Side-chain variants of a nanobody modelled against YceD

The target is the large ribosomal RNA subunit accumulation protein YceD from Psychromonas, or possibly one domain of it.

Target sequence: MQKVKLPISVDSVRAANNRLEIEASLDKSLLSRLRESTNSINSDIDTYFSFNVDQQKLKIIEGKVSVAVELTCQRCNEPMTYQCESEFTYCPVLNKEQENNLPDVYEPIYYDENGEVNLHQIVEDELLLTLPQIAKHAIEECQYSNYESSFGEIEEEEERPNPFDALAQLKRK

Starting nanobody, numbered sequentially rather than by an antibody scheme: QLQLVESGGGLVQAGGSMRLSCAASRNVVFPRVGWHRQAPGKQRELVAKIDSDGIDYADSVKGRFTISRDNTKNTVYLQMNSLKVEDTAVYYCAALRLFESEPYWGQGTQVTVSS

All structures and outcomes are computed, so statements about binding describe the quality of a predicted interface and rest on no experiment.

The first trial makes the edit Leu98→Trp in CDR3 of the starting design, which serves as the template. Leu98 lies against the target's Glu23, Ala24 and Asp46 and makes a backbone hydrogen bond to Glu23. The edit is predicted to weaken binding greatly. The variant cannot be placed reliably on the target, perhaps because the indole is too large for the space that leucine occupies. Leu98 stays.

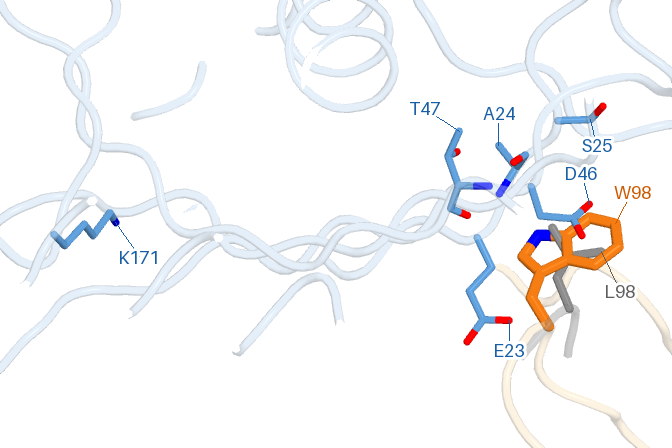
Leu98→Trp, with the old side chain in gray, the new one in orange, and target residues Glu23, Ala24, Ser25, Asp46, Thr47 and Lys171 in blue. Dashes in these pictures mark polar contacts in a single prediction; the description keeps to bonds found in a majority of the models.

In CDR1, Val28→Ile lengthens a side chain that rests on the target's Glu21. This edit is expected to enhance affinity, and Ile28 enters the template. Isoleucine rests on the same glutamate, while the binder's Arg97 loses its salt bridge to it. The extra carbon may cover the aliphatic part of Glu21 more fully, although the contacts alone do not explain the gain.

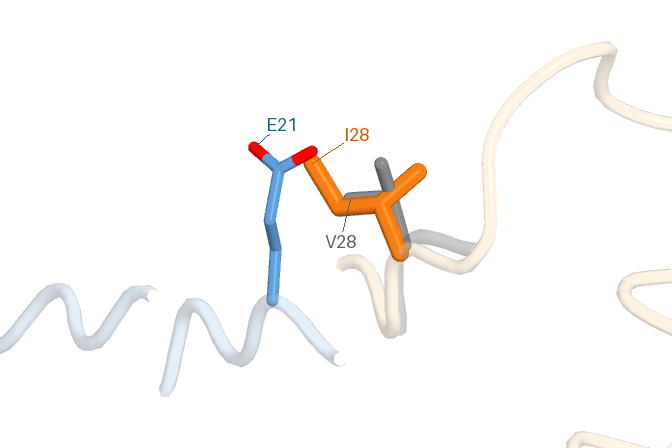
Val28→Ile beside the target's Glu21.

Phe99→His alters a CDR3 ring that spans the target's Asp46, Thr47, Tyr48, Lys64, Val65 and Ser66. A large reduction in affinity is expected, and phenylalanine is retained. No dependable binding mode emerges for the variant. The smaller, more polar imidazole is probably a poor substitute for a phenyl ring on this strand surface.

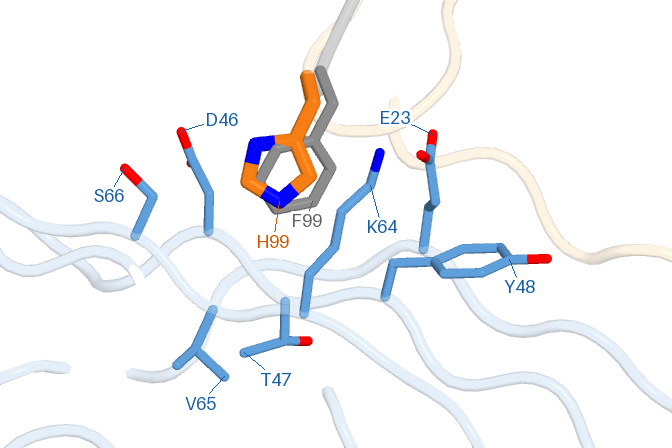
Phe99→His laid onto the earlier design's pose, with target residues Glu23, Asp46, Thr47, Tyr48, Lys64, Val65 and Ser66.

The next edit is Val29→His in CDR1. Val29 touches the target's Val4, and its backbone is hydrogen-bonded to that of target residues Glu21 and Glu23. Predicted binding is about the same, so the template is unchanged. Histidine preserves these interactions and also reaches the target's Leu20. The added contact may be offset by the cost of putting a polar ring among nonpolar side chains.

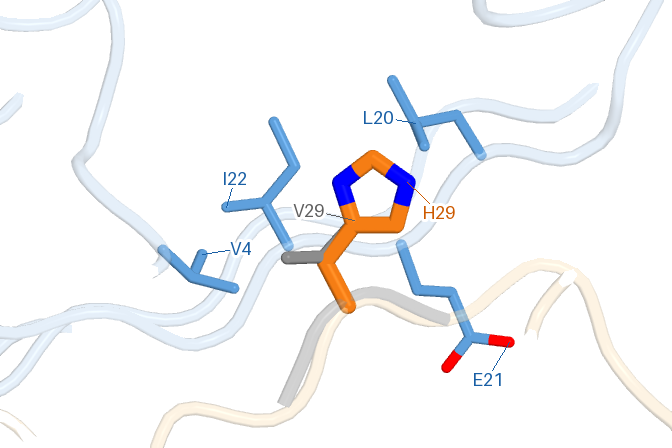
Val29→His with target residues Val4, Leu20, Glu21 and Ile22.

Asp51→Ile replaces a CDR2 residue that only grazes the target's Lys3. The edit is predicted to weaken binding and is set aside. Isoleucine has no persistent contact with the target, so the interface offers little explanation. The aspartate may help shape its own loop or supply a weak attraction to the lysine.

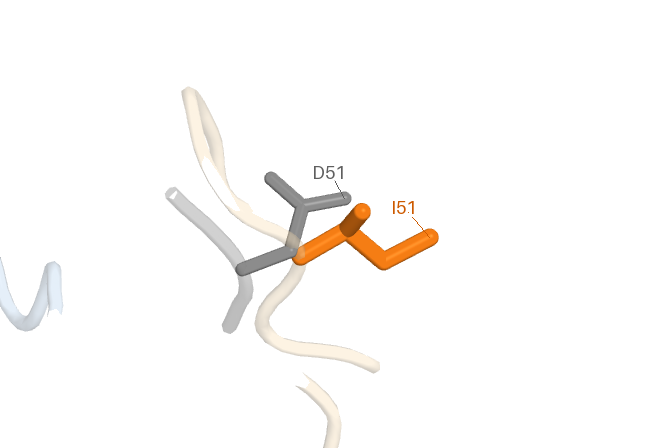
Asp51→Ile, with no target residue near enough to be drawn.

Ile28→Asn puts an amide in place of the hydrocarbon resting on the target's Glu21. Affinity is expected to fall sharply, and the template keeps Ile28. The variant has no well-defined position on the target. Since valine and isoleucine both support the complex, the site seems to need a nonpolar, β-branched residue, which would also favor an extended backbone.

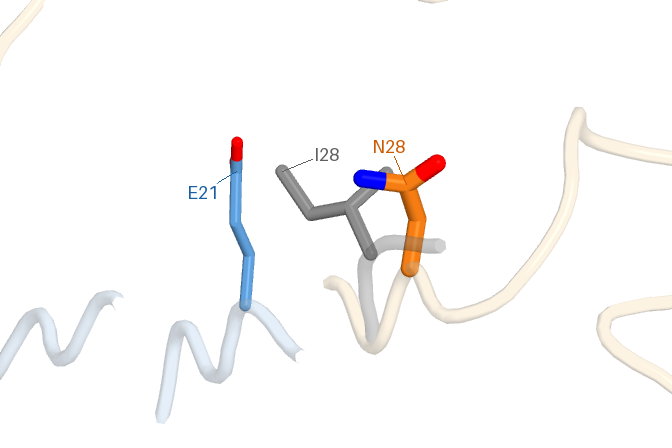
Ile28→Asn next to the target's Glu21.

Nearby in CDR1, Arg26→His changes a residue that forms a salt bridge with the target's Glu21. The edit is expected to reduce affinity and is not carried forward. Histidine makes a hydrogen bond to Glu21 instead, and the binder's framework residue Arg69 loses its backbone hydrogen bond to the target's Gln2. A short, mostly neutral side chain probably replaces only part of the attraction that arginine provides.

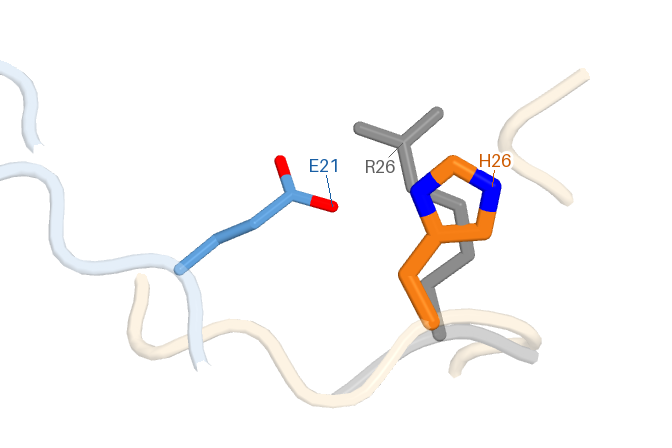
Arg26→His and the target's Glu21.

Arg26→Tyr exchanges the same salt-bridging arginine for a phenol. The prediction is for much weaker binding, so Arg26 remains. With no trustworthy model of the complex, new contacts cannot be assigned. Tyrosine lacks the positive charge, and its bulky ring may be harder to accommodate beside the target's Glu21 than that of histidine.

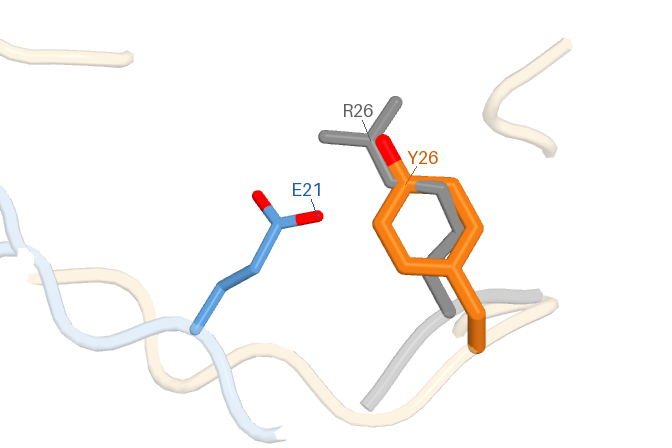
Arg26→Tyr shown with the target's Glu21.

Leu98→Pro changes the CDR3 residue that meets the target's Glu23, Ala24 and Asp46. This is predicted to weaken binding severely, and leucine is kept. The variant finds no convincing placement. Proline has no amide hydrogen and restricts the main chain, so it may disrupt both the backbone hydrogen bond to Glu23 and the fit of the loop.

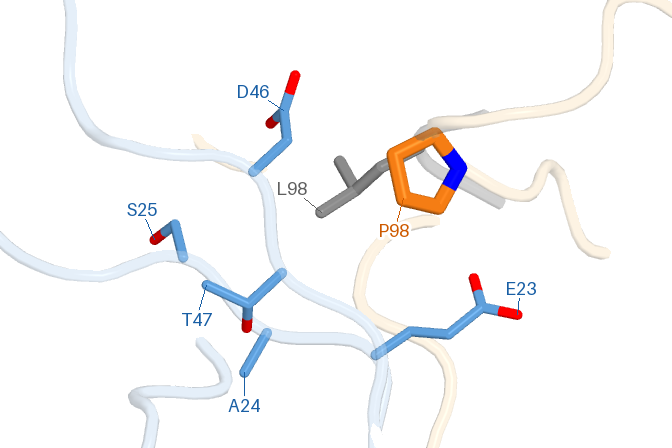
Leu98→Pro among target residues Glu23, Ala24, Ser25, Asp46 and Thr47.

Val29→Ile enlarges the CDR1 residue that touches the target's Val4 and pairs with its backbone at Glu21 and Glu23. Binding is predicted to strengthen, and the variant becomes the template. Isoleucine keeps those interactions and adds contacts with the target's Leu20 and Ile22. It appears to fill this hydrophobic patch better than valine does, without the polarity of histidine.

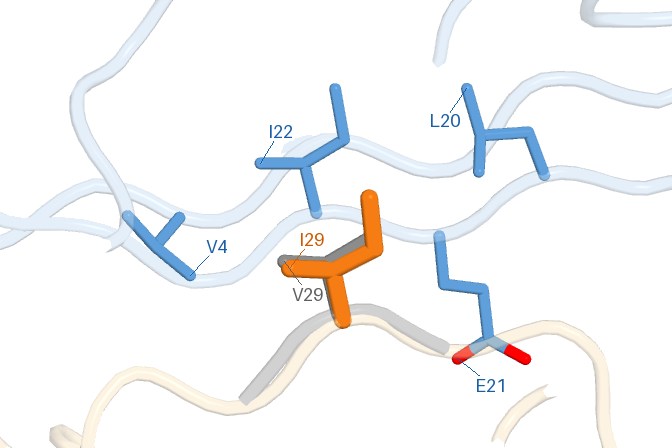
Val29→Ile with target residues Val4, Leu20, Glu21 and Ile22.

Leu98→Trp is now made in the template carrying Ile28 and Ile29, where leucine still contacts the target's Glu23, Ala24 and Asp46. Again the edit is expected to reduce affinity greatly, and it is discarded. This time the complex can be modelled: tryptophan keeps the backbone hydrogen bond and touches Glu23 and Asp46, but not Ala24, while the binder's Ile29 loses the target's Leu20. The large ring seems to fit poorly enough to disturb CDR1 as well.

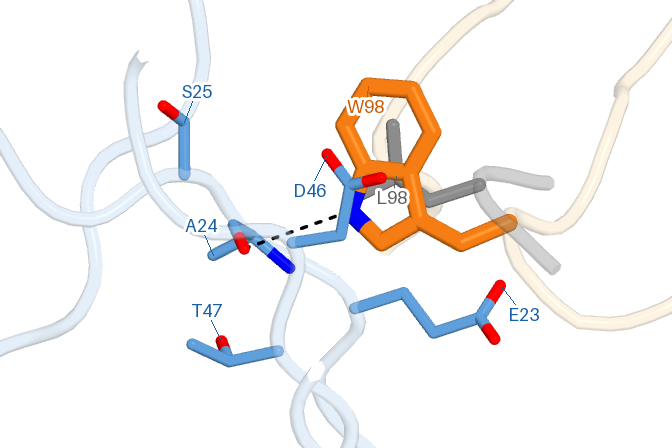
Leu98→Trp among target residues Glu23, Ala24, Ser25, Asp46 and Thr47.

Phe30→Leu concerns a CDR1 residue in only marginal contact with the target's Val4 and Glu23. The edit is predicted to strengthen binding, and Leu30 joins the template. Leucine is just as peripheral, and the binder's Phe99 loses a backbone hydrogen bond to Glu23, so the contacts do not account for the result. A smaller side chain may let the loop settle more comfortably.

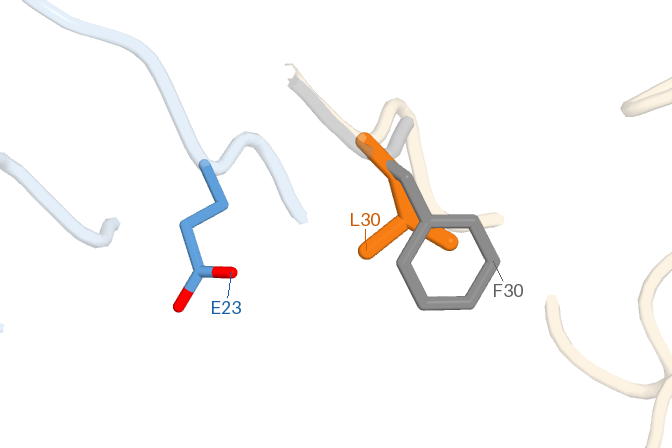
Phe30→Leu near the target's Glu23.

Ile28→Arg introduces a positive charge where isoleucine lies on the target's Glu21. A steep loss of affinity is expected, and Ile28 stays. Arginine touches the target's Glu21 and Tyr48 and forms salt bridges with Glu21 and Glu23, but the binder's Arg97 loses both its packing and its salt bridge with Glu23. The new arginine probably competes with Arg97 while also giving up the β-branched shape that suits this position.

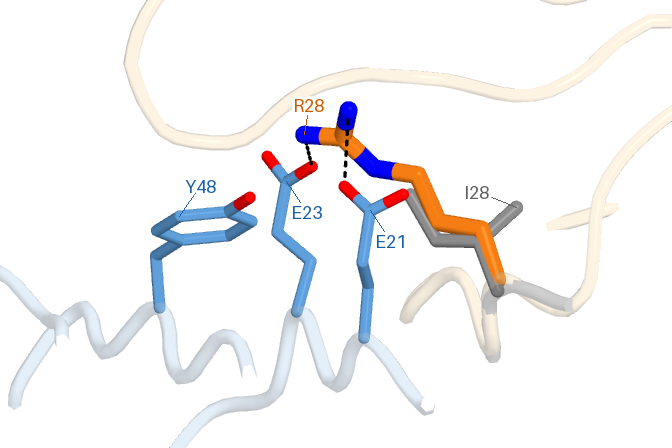
Ile28→Arg with target residues Glu21, Glu23 and Tyr48.

In CDR2, Asp53→Glu extends an acidic side chain that brushes the target's Lys3. No appreciable change in affinity is expected, and the template retains Asp53. Glutamate makes the same faint contact, which suggests that the extra length matters little at this edge of the interface.

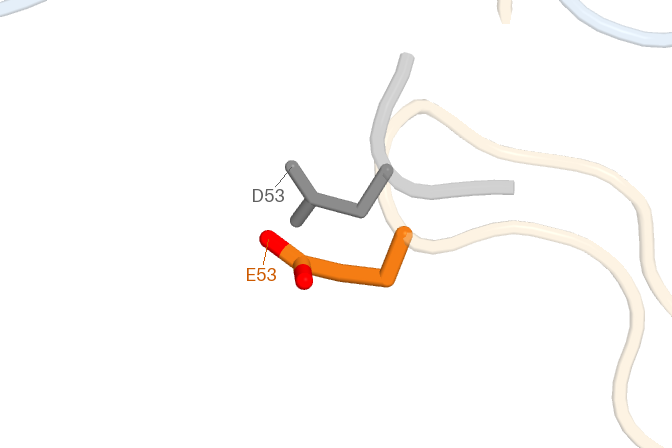
Asp53→Glu, with no target residue close enough to appear.

Phe99→Tyr adds a hydroxyl to the ring that, in the current template, covers the target's Asp46, Thr47, Tyr48, Lys64 and Val65. The edit is predicted to weaken binding substantially and is not adopted. Of these partners tyrosine keeps only Tyr48 and Lys64, and the binder's Leu98 loses the target's Ala24. The binder gains a Leu30 contact with the target's Glu23 and an Arg97 salt bridge with its Glu21, apparently without compensating. The hydroxyl may force the ring out of a close-fitting site.

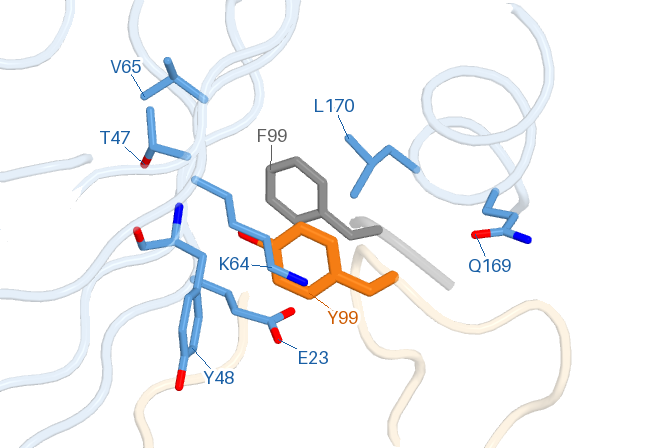
Phe99→Tyr with target residues Glu23, Thr47, Tyr48, Lys64, Val65, Gln169 and Leu170.

Phe99→Asn substitutes a small amide for the same broadly contacting ring. Binding is predicted to be far weaker, so Phe99 is kept. Asparagine only skims the target's Asp46 and Ser66, although the binder's Leu30 gains contact with the target's Glu23. Together with histidine and tyrosine, this variant suggests that the site depends on both the size and the nonpolar character of phenylalanine.

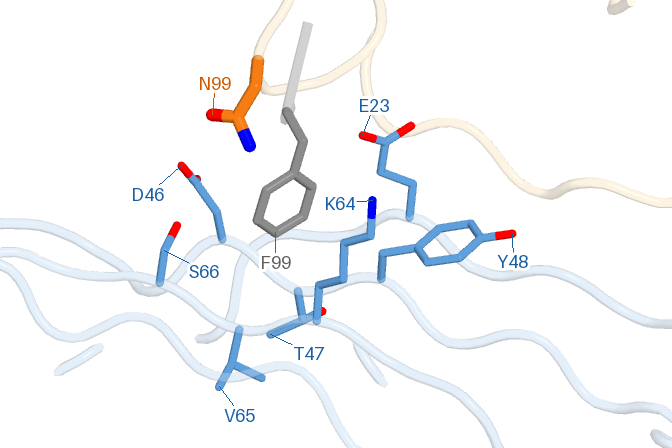
Phe99→Asn with target residues Glu23, Asp46, Thr47, Tyr48, Lys64, Val65 and Ser66.

The best design of the series carries Val28→Ile, Val29→Ile and Phe30→Leu, all in CDR1. Its interface is modelled with confidence, and it is predicted to bind much more strongly than the starting design.

Final sequence: QLQLVESGGGLVQAGGSMRLSCAASRNIILPRVGWHRQAPGKQRELVAKIDSDGIDYADSVKGRFTISRDNTKNTVYLQMNSLKVEDTAVYYCAALRLFESEPYWGQGTQVTVSS

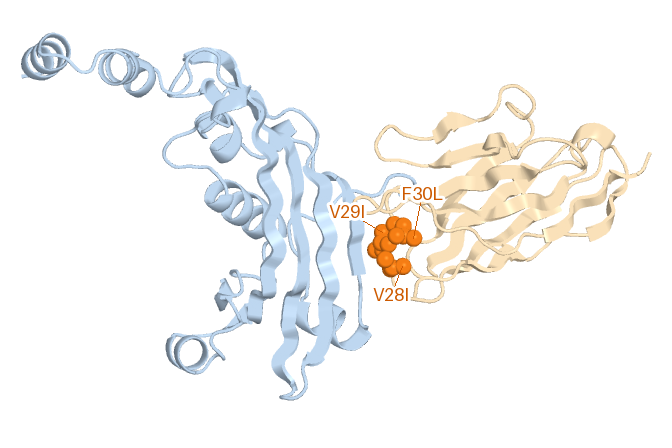
The whole final complex, with the target in pale blue, the binder in pale orange, and the side chains that differ from the start as orange spheres.

The predictions favor a binder that engages the target's strand at Glu21 to Glu23 with both CDR1 and CDR3. In CDR1, Asn27 and Ile29 pair with the backbone of that strand, and Arg26 supplies a positive charge for Glu21. Isoleucine is the preferred residue among those tried at binder positions 28 and 29, the first lying on the target's Glu21 and the second against its Val4, Leu20 and Ile22. Leucine is favored over phenylalanine at position 30, for reasons that remain unclear. In CDR3, the models pair Arg97 with the target's Glu23 and favor leucine at 98 and an unsubstituted phenyl ring at 99. The binder's Pro31 also touches Glu23, and its Ile55 and Arg69 meet the target's Gln2, but these, like Asn27 and Arg97, are not varied here.

The predictions disfavor a bulky ring or proline at binder position 98, polar replacements at 28 and 99, loss of the charge at 26, and isoleucine in place of Asp51. They also caution against adding salt bridges to the target's glutamates at the expense of one already in place.